# Substitutions in a minibinder against a nuclear transport factor 2 family protein

The target is a nuclear transport factor 2 family protein from Actinomycetes.

Target sequence: MFRMTQYPAPADVAVRFIKAWGSQDMDAVAGLLAEDVTFESPRMKVHGAESTLATLGEFSQVVTGIDVLAVLGDDRQAMIMYDMATGPFGTLRVVDHLIVENGKIKADSIVFDTYELRKAQEG

Starting binder: MKVTAEEVERMSIDELRLLNARLFRALHRRAKKAGKPLDTPGIVFFKGEDGKAFAFLIGPKGNYRRISLEEAKRAIIELLQQ

Co-folded model of the target and the binder:
């Protein structure tokens, strides 16, 4: 029985990803994305590293702090829960479900309460 | 980046979001190489319930102001000149 020890565990990838994103280090984020990554959040679905990076980069600009609450994972996936402090929306509690292959994120599916974002759209 | 003010004024919201993301990444990379904190405002676009675009201008402490699409375009033009 062999483990793939040449790649970080999916849980470690998740922590690296959220911390890099929360600090607006989009070069570091880019290094963790598979070229064909799929990204889904309550706001949108996109495919491909370039579109995902642009979407993540834009929203990273509202972030003023990240507090990781929990991370769990196995050899292929991770779930990471964190509080994301923002300027316009207060603190949002977020969960990402990540599929990780060969140390790269192949899929990122995000859940959070959209109330504050929907209020901003109304004015 | 070689984008003119006239080009920015004519961009769709999708084009502006892409330009903004590339610009922010470039500015962050430049600040990191210089060993300085990023001191430029963040610009984040939203679409209102009426389908019209607006943005938030985000300061370094998370202070923010809602700005019009036209103000956002001018802010991007200023950042491109850096």
């Amino acid at each position: 029985m062999f483990r793939m020890t040449q790649y970080p565990a999916p849980a470690d990838v998740a922590v690296r990803f959220i911390k890099a994103w929360g600090s607006q280090d989009m070069d570091a984020v880019a290094g963790l994305l598979a070229e064909d990554v799929t990204f889904e959040s309550p706001r949108m679905k996109v495919h491909g590293a370039e579109s995902t990076l642009a979407t993540l980069g834009e929203f990273s600009q509202v972030v003023t702090g990240i507090d990781v609450l929990a991370v769990l994972g196995d050899d292929r996936q991770a779930m990471i829960m964190y509080d994301m402090a923002t300027g316009p929306f207060g603190t949002l509690r977020v969960v990402d479900h990540l599929i990780v292959e060969n140390g790269k994120i192949k899929a990122d599916s995000i859940v959070f309460d959209t109330y504050e974002l929907r209020k901003a759209q109304e004015g | 980046m070689k984008v003119t003010a006239e080009e920015v004024e004519r961009m769709s919201i999708d084009e502006l979001r892409l330009l903004n993301a590339r610009l922010f990444r470039a500015l962050h990379r430049r600040a990191k190489k210089a060993g300085k904190p990023l001191d430029t405002p963040g610009i984040v676009f939203f679409k209102g319930e009426d389908g019209k675009a607006f943005a938030f201008l985000i300061g370094p402490k998370g202070n923010y102001r809602r700005i019009s699409l036209e103000e956002a375009k001018r802010a991007i033009i200023e950042l491109l000149q850096q």

Every structure and binding outcome here is computed, and none has been measured.

## Variant 1

Problem. Binder F24 rests on target Q24 and Q61, G42 grazes target Q61, and F54 lies against target Q121. Is F24T/G42N/F54M predicted to bind more tightly than its parent, the starting binder?

Solution. No; predicted binding is far weaker. No reliable pose emerges, so contacts cannot show which substitution is responsible.

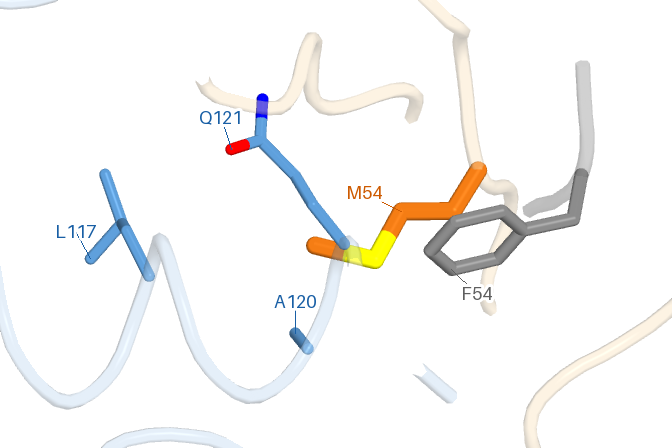
F54M overlaid on the parent's pose near target L117, A120 and Q121, with the old side chain gray, the new one orange and target residues blue. The close-ups each come from a single predicted structure, whose polar contacts are dashed; a bond that most other predictions lack is treated as absent in the text.

## Variant 2

Problem. Binder R17 and R25 form salt bridges with target E58 and D27, respectively, and H28 hydrogen-bonds to the target backbone at S23 and Q24. Tag the prediction for R17Q/R25Q/H28F: better, worse or tie.

Solution. Worse. Binder Q17 hydrogen-bonds to target E58, Q25 moves onto target A54, and F28 only rests on target Q24. Losing the charge pairs and the histidine's hydrogen bonds probably costs binding at this acidic surface.

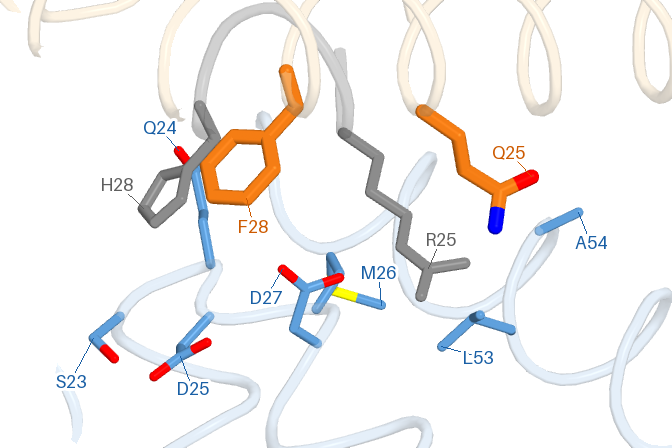
R25Q and H28F near target S23, Q24, D25, D27 and A54.

## Variant 3

Problem. Binder A21 touches target A54, F24 touches target Q24 and Q61, and R29 pairs with target D27. After A21E/F24Q/R29G, how well is the binder expected to bind?

Solution. Probably far less well, and no dependable pose is found. Added negative charge near an acidic surface, a lost salt bridge and a helix-loosening glycine are all possible causes.

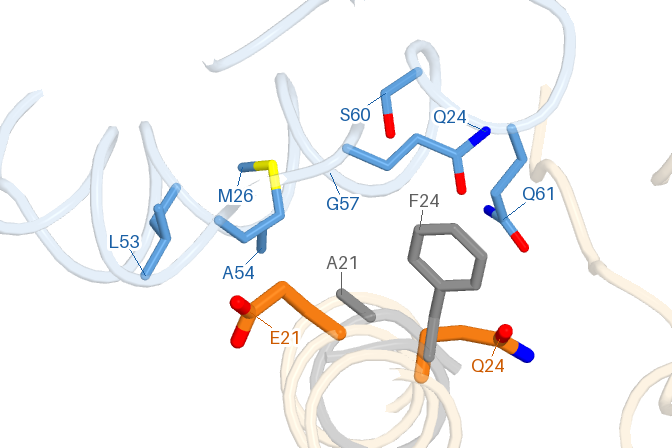
F24Q and A21E near target Q24, A54, G57 and Q61.

## Variant 4

Problem. Binder N20 brushes target Q61, while T40 and G59 make no lasting target contact. Does N20D/T40S/G59S improve predicted affinity?

Solution. No, predicted affinity drops. Binder D20 hydrogen-bonds to target Q61 but sits near the negative target E58. Repulsion is plausible, although the serines, which make no steady target contact, could affect the fold.

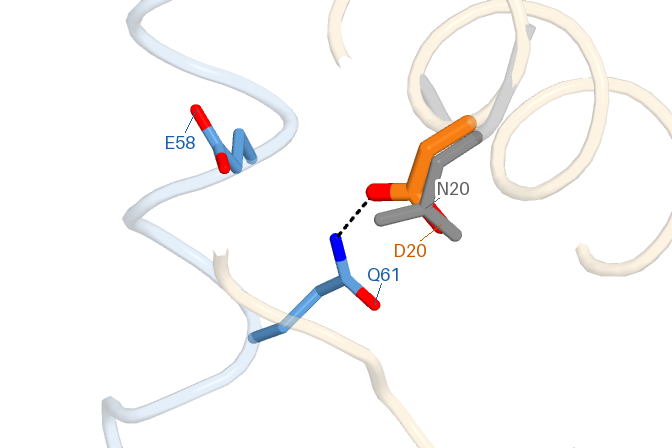
N20D beside target E58 and Q61.

## Variant 5

Problem. Binder R66 hydrogen-bonds to the backbone of target A120 and touches target G123. Is R66K predicted to bind more tightly than the parent?

Solution. No, predicted binding is essentially unchanged, and the parent stays. Lysine hydrogen-bonds to the backbone of target G123 instead, so either long, positive donor seems adequate.

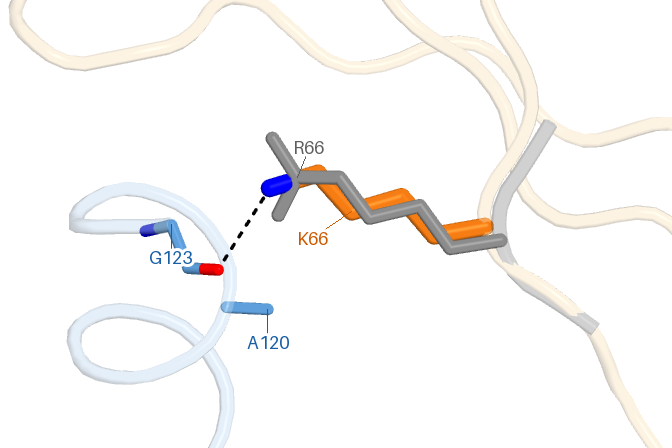
R66K beside target A120 and G123.

## Variant 6

Problem. The ring of binder F24 lies on target Q24 and Q61. Is F24A predicted to be better, worse or tied?

Solution. Tied, so it is not kept. Alanine only skims target Q61, while binder F45 gains packing on target E58 and R17 loses it. The ring appears dispensable here, so its removal alone is unlikely to explain variants 1 and 3.

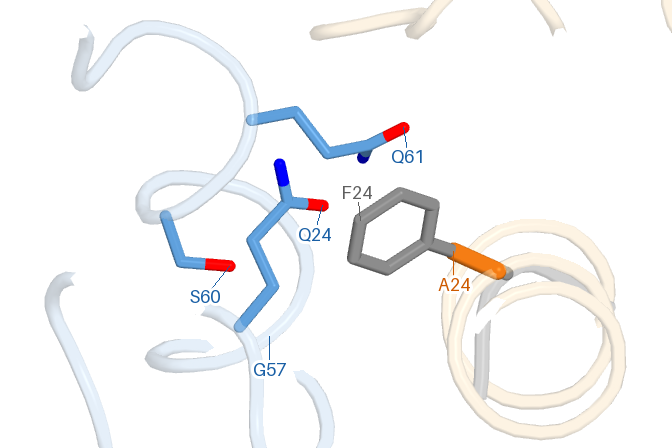
F24A near target Q24, G57, S60 and Q61.

## Variant 7

Problem. Binder L18 grazes target A54, F24 contacts target Q24 and Q61, and R29 pairs with target D27. How well is L18W/F24M/R29L expected to bind?

Solution. Probably less well than the parent. Binder W18 covers target E50, S51 and A54, and M24 touches target Q61. However, L29 cannot pair with target D27, and binder R22 loses its salt bridge to target E50. The added packing apparently fails to repay those losses.

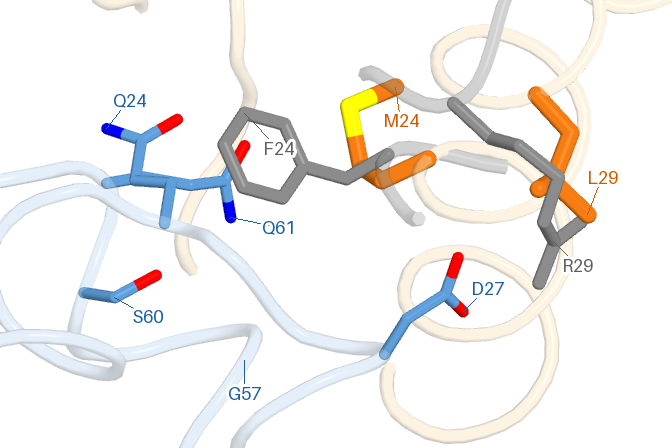
F24M and R29L near target Q24, D27 and Q61.

## Variant 8

Problem. Binder F24 meets target Q24 and Q61, F46 packs against target F89, and R66 hydrogen-bonds to the backbone of target A120. Does F24M/F46I/R66Q raise predicted affinity?

Solution. No, predicted affinity falls. Binder M24 still touches target Q61, but I46 and Q66 make no stable target contact. Both may be too short to reach their partners.

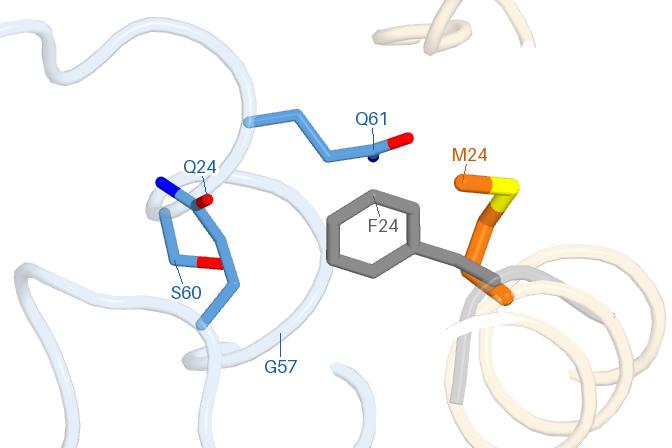
F24M near target Q24, G57, S60 and Q61.

## Variant 9

Problem. Binder F46, on the first strand, contacts target F89. Is F46M predicted to bind more tightly?

Solution. Yes, predicted binding is tighter, and this variant becomes the parent. Methionine also contacts target F89, so the contacts alone do not explain the gain. Its flexible, unbranched chain may fit better than a rigid ring while reaching farther than isoleucine.

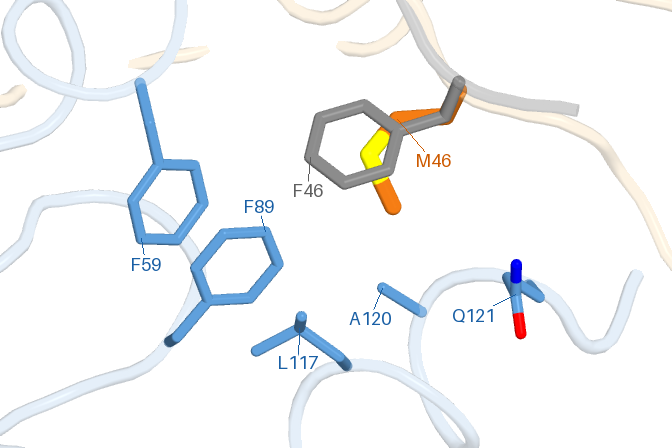
F46M among target F59, F89, L117, A120 and Q121.

## Variant 10

Problem. In the new parent, binder I58 leans on target P88. Tag the prediction for I58V: better, worse or tie.

Solution. Worse. Valine touches target V62 but leaves P88, suggesting that isoleucine's extra carbon helps fill this hydrophobic patch.

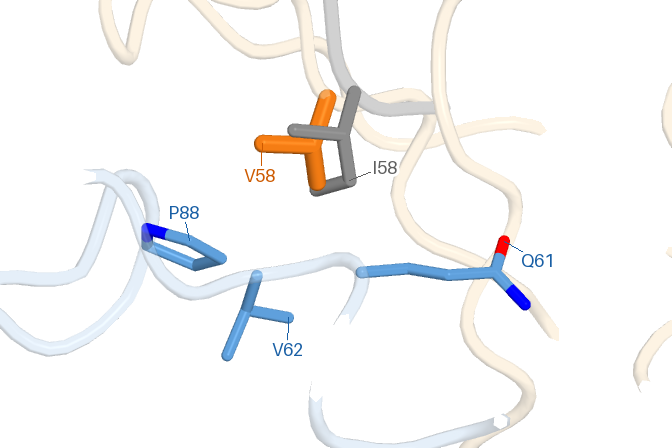
I58V near target Q61, V62 and P88.

## Variant 11

Problem. Binder A21 touches target A54, and I43 and E49 make backbone hydrogen bonds to target Q61 and Q121, respectively. E49 also lies against the like-charged target E122. How well is A21F/I43V/E49D expected to bind?

Solution. Probably better, and all three substitutions are carried forward. Binder F21 spreads across target L53, A54 and G57, where small residues leave room for a ring. Both backbone bonds persist, and D49 adds packing on target Q121. The ring's burial plausibly helps, but its contribution is not isolated.

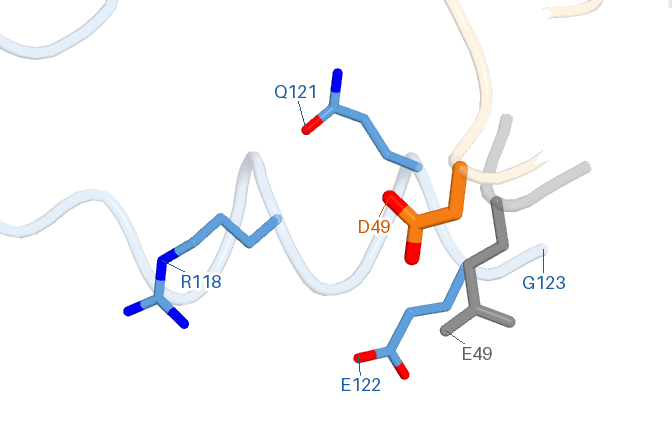
E49D near target R118, Q121, E122 and G123.

## Variant 12

Problem. Binder F24 now contacts target Q24, M26, G57 and Q61, K32 pairs with target D25, and G42 skims target Q61. Does F24L/K32Y/G42T improve predicted affinity?

Solution. No, predicted affinity drops sharply, and the pose shifts. Binder L24 keeps only target Q61, and Y32 loses the salt bridge. Binder T42 hydrogen-bonds to target Q61, but V43 loses its backbone bond there. A side chain at binder position 42 may crowd the interface, which would also fit variant 1, although neither variant tests it alone.

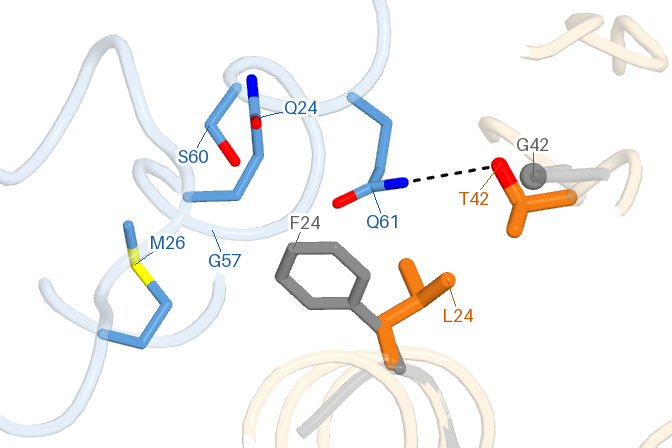
F24L and G42T near target Q24, M26, G57 and Q61.

## Variant 13

Problem. Binder F21 covers target L53, A54 and G57. Is F21R predicted to bind more tightly than the parent?

Solution. No; predicted binding is much weaker. Arginine keeps target A54 and forms a salt bridge with target E58, but leaves L53 and G57. Nonpolar coverage seems worth more here than another charge pair.

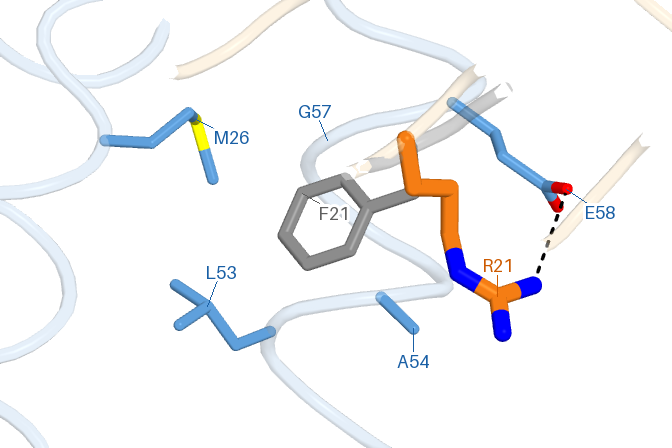
F21R near target L53, A54, G57 and E58.

## Variant 14

Problem. Binder R17 pairs with target E58, F56 contacts target P88, F89 and A120, and Y64 rests on target G87 and P88. Is R17K/F56Y/Y64W predicted to be better, worse or tied?

Solution. Tied, and the parent stays. Binder K17 preserves the salt bridge, Y56 loses target A120, and W64 adds a hydrogen bond to the backbone of target G87. These conservative substitutions may each be neutral or may offset one another.

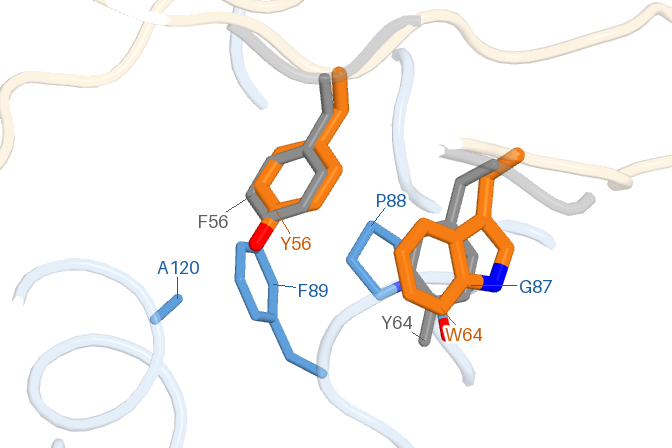
F56Y and Y64W near target G87, P88, F89 and A120.

## Variant 15

Problem. Binder F24 touches target Q24, M26, G57 and Q61. Binder K47 hydrogen-bonds through its backbone to target Q121, and Q81 has no steady partner on the target. How well is F24R/K47E/Q81K expected to bind?

Solution. Probably better, making this the new parent. Binder R24 hydrogen-bonds to target Q24 and Q61, E47 keeps the backbone bond, and K81 remains unengaged. Binder N20 gains a hydrogen bond to target Q61, and R22 a salt bridge to target E50. Arginine may suit the glutamines' amides better than a ring does, though the credit cannot be divided.

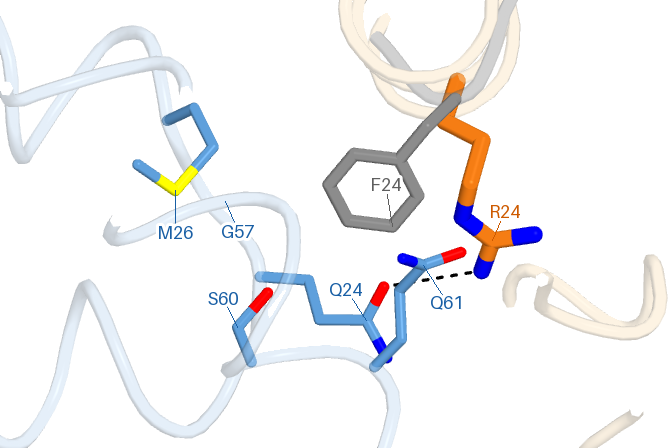
F24R near target Q24, M26, G57 and Q61.

## Variant 16

Problem. Binder F54 only brushes target A120 and Q121. Does F54W improve predicted affinity?

Solution. No, predicted affinity holds steady, and the parent stays. Tryptophan settles against target A120, while binder D49 loses contact with target E122. Extra bulk here seems to add little overall.

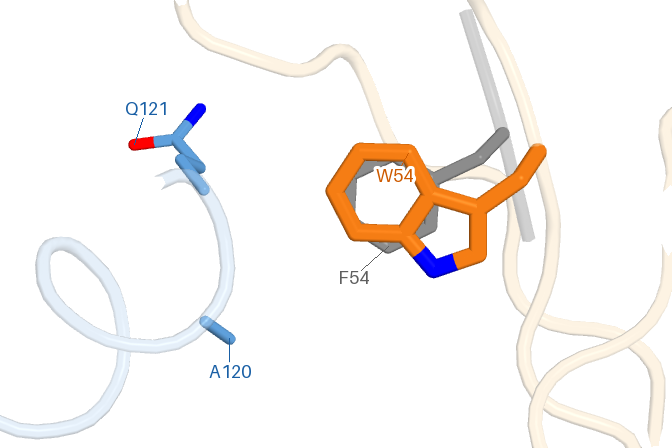
F54W beside target A120 and Q121.

## What the target wants

The best design is variant 15, which carries A21F/F24R/I43V/F46M/K47E/E49D/Q81K and is predicted to bind far better than the starting binder.

Final binder: MKVTAEEVERMSIDELRLLNFRLRRALHRRAKKAGKPLDTPGVVFMEGDDGKAFAFLIGPKGNYRRISLEEAKRAIIELLKQ

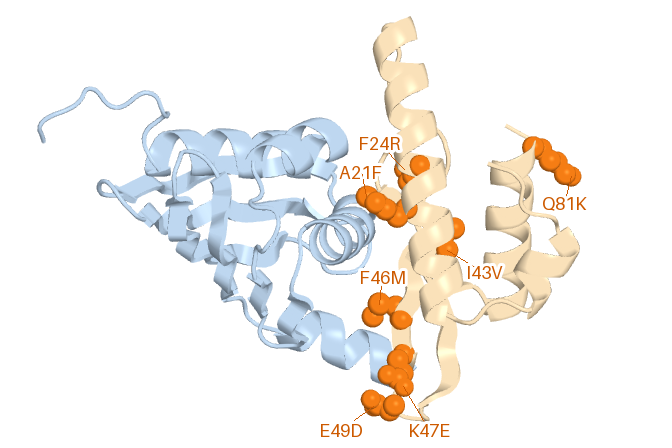
The final complex, with the target pale blue, the binder pale orange and the side chains that differ from the start as orange spheres.

Along the binder's second helix, the predictions favor positive side chains facing the target's acids: R17 to E58, R22 to E50, R25 and R29 to D27, and K32 to D25. The same helix holds an aromatic at position 21 over target M26, L53, A54 and G57. Binder N20 and R24 hydrogen-bond to target Q61, and H28 rests on target Q24 and D25.

On the binder's sheet and adjoining loop, positions 43, 45, 47 and 49 hydrogen-bond through their backbones to target Q61, E58 and Q121. The predictions favor hydrophobic side chains alongside them: methionine at 46 against target F89, isoleucine at 58 against target V62 and P88, and aromatics at 56 and 64 over the target's G87–F89 loop. Binder V44 also packs against target V62.

The predictions disfavor arginine at binder position 21 and valine at 58. On evidence from combined substitutions only, they also argue against removing the helix's positive charges, placing acids at 20 or 21, shortening the side chains at 46 and 66, or replacing G42.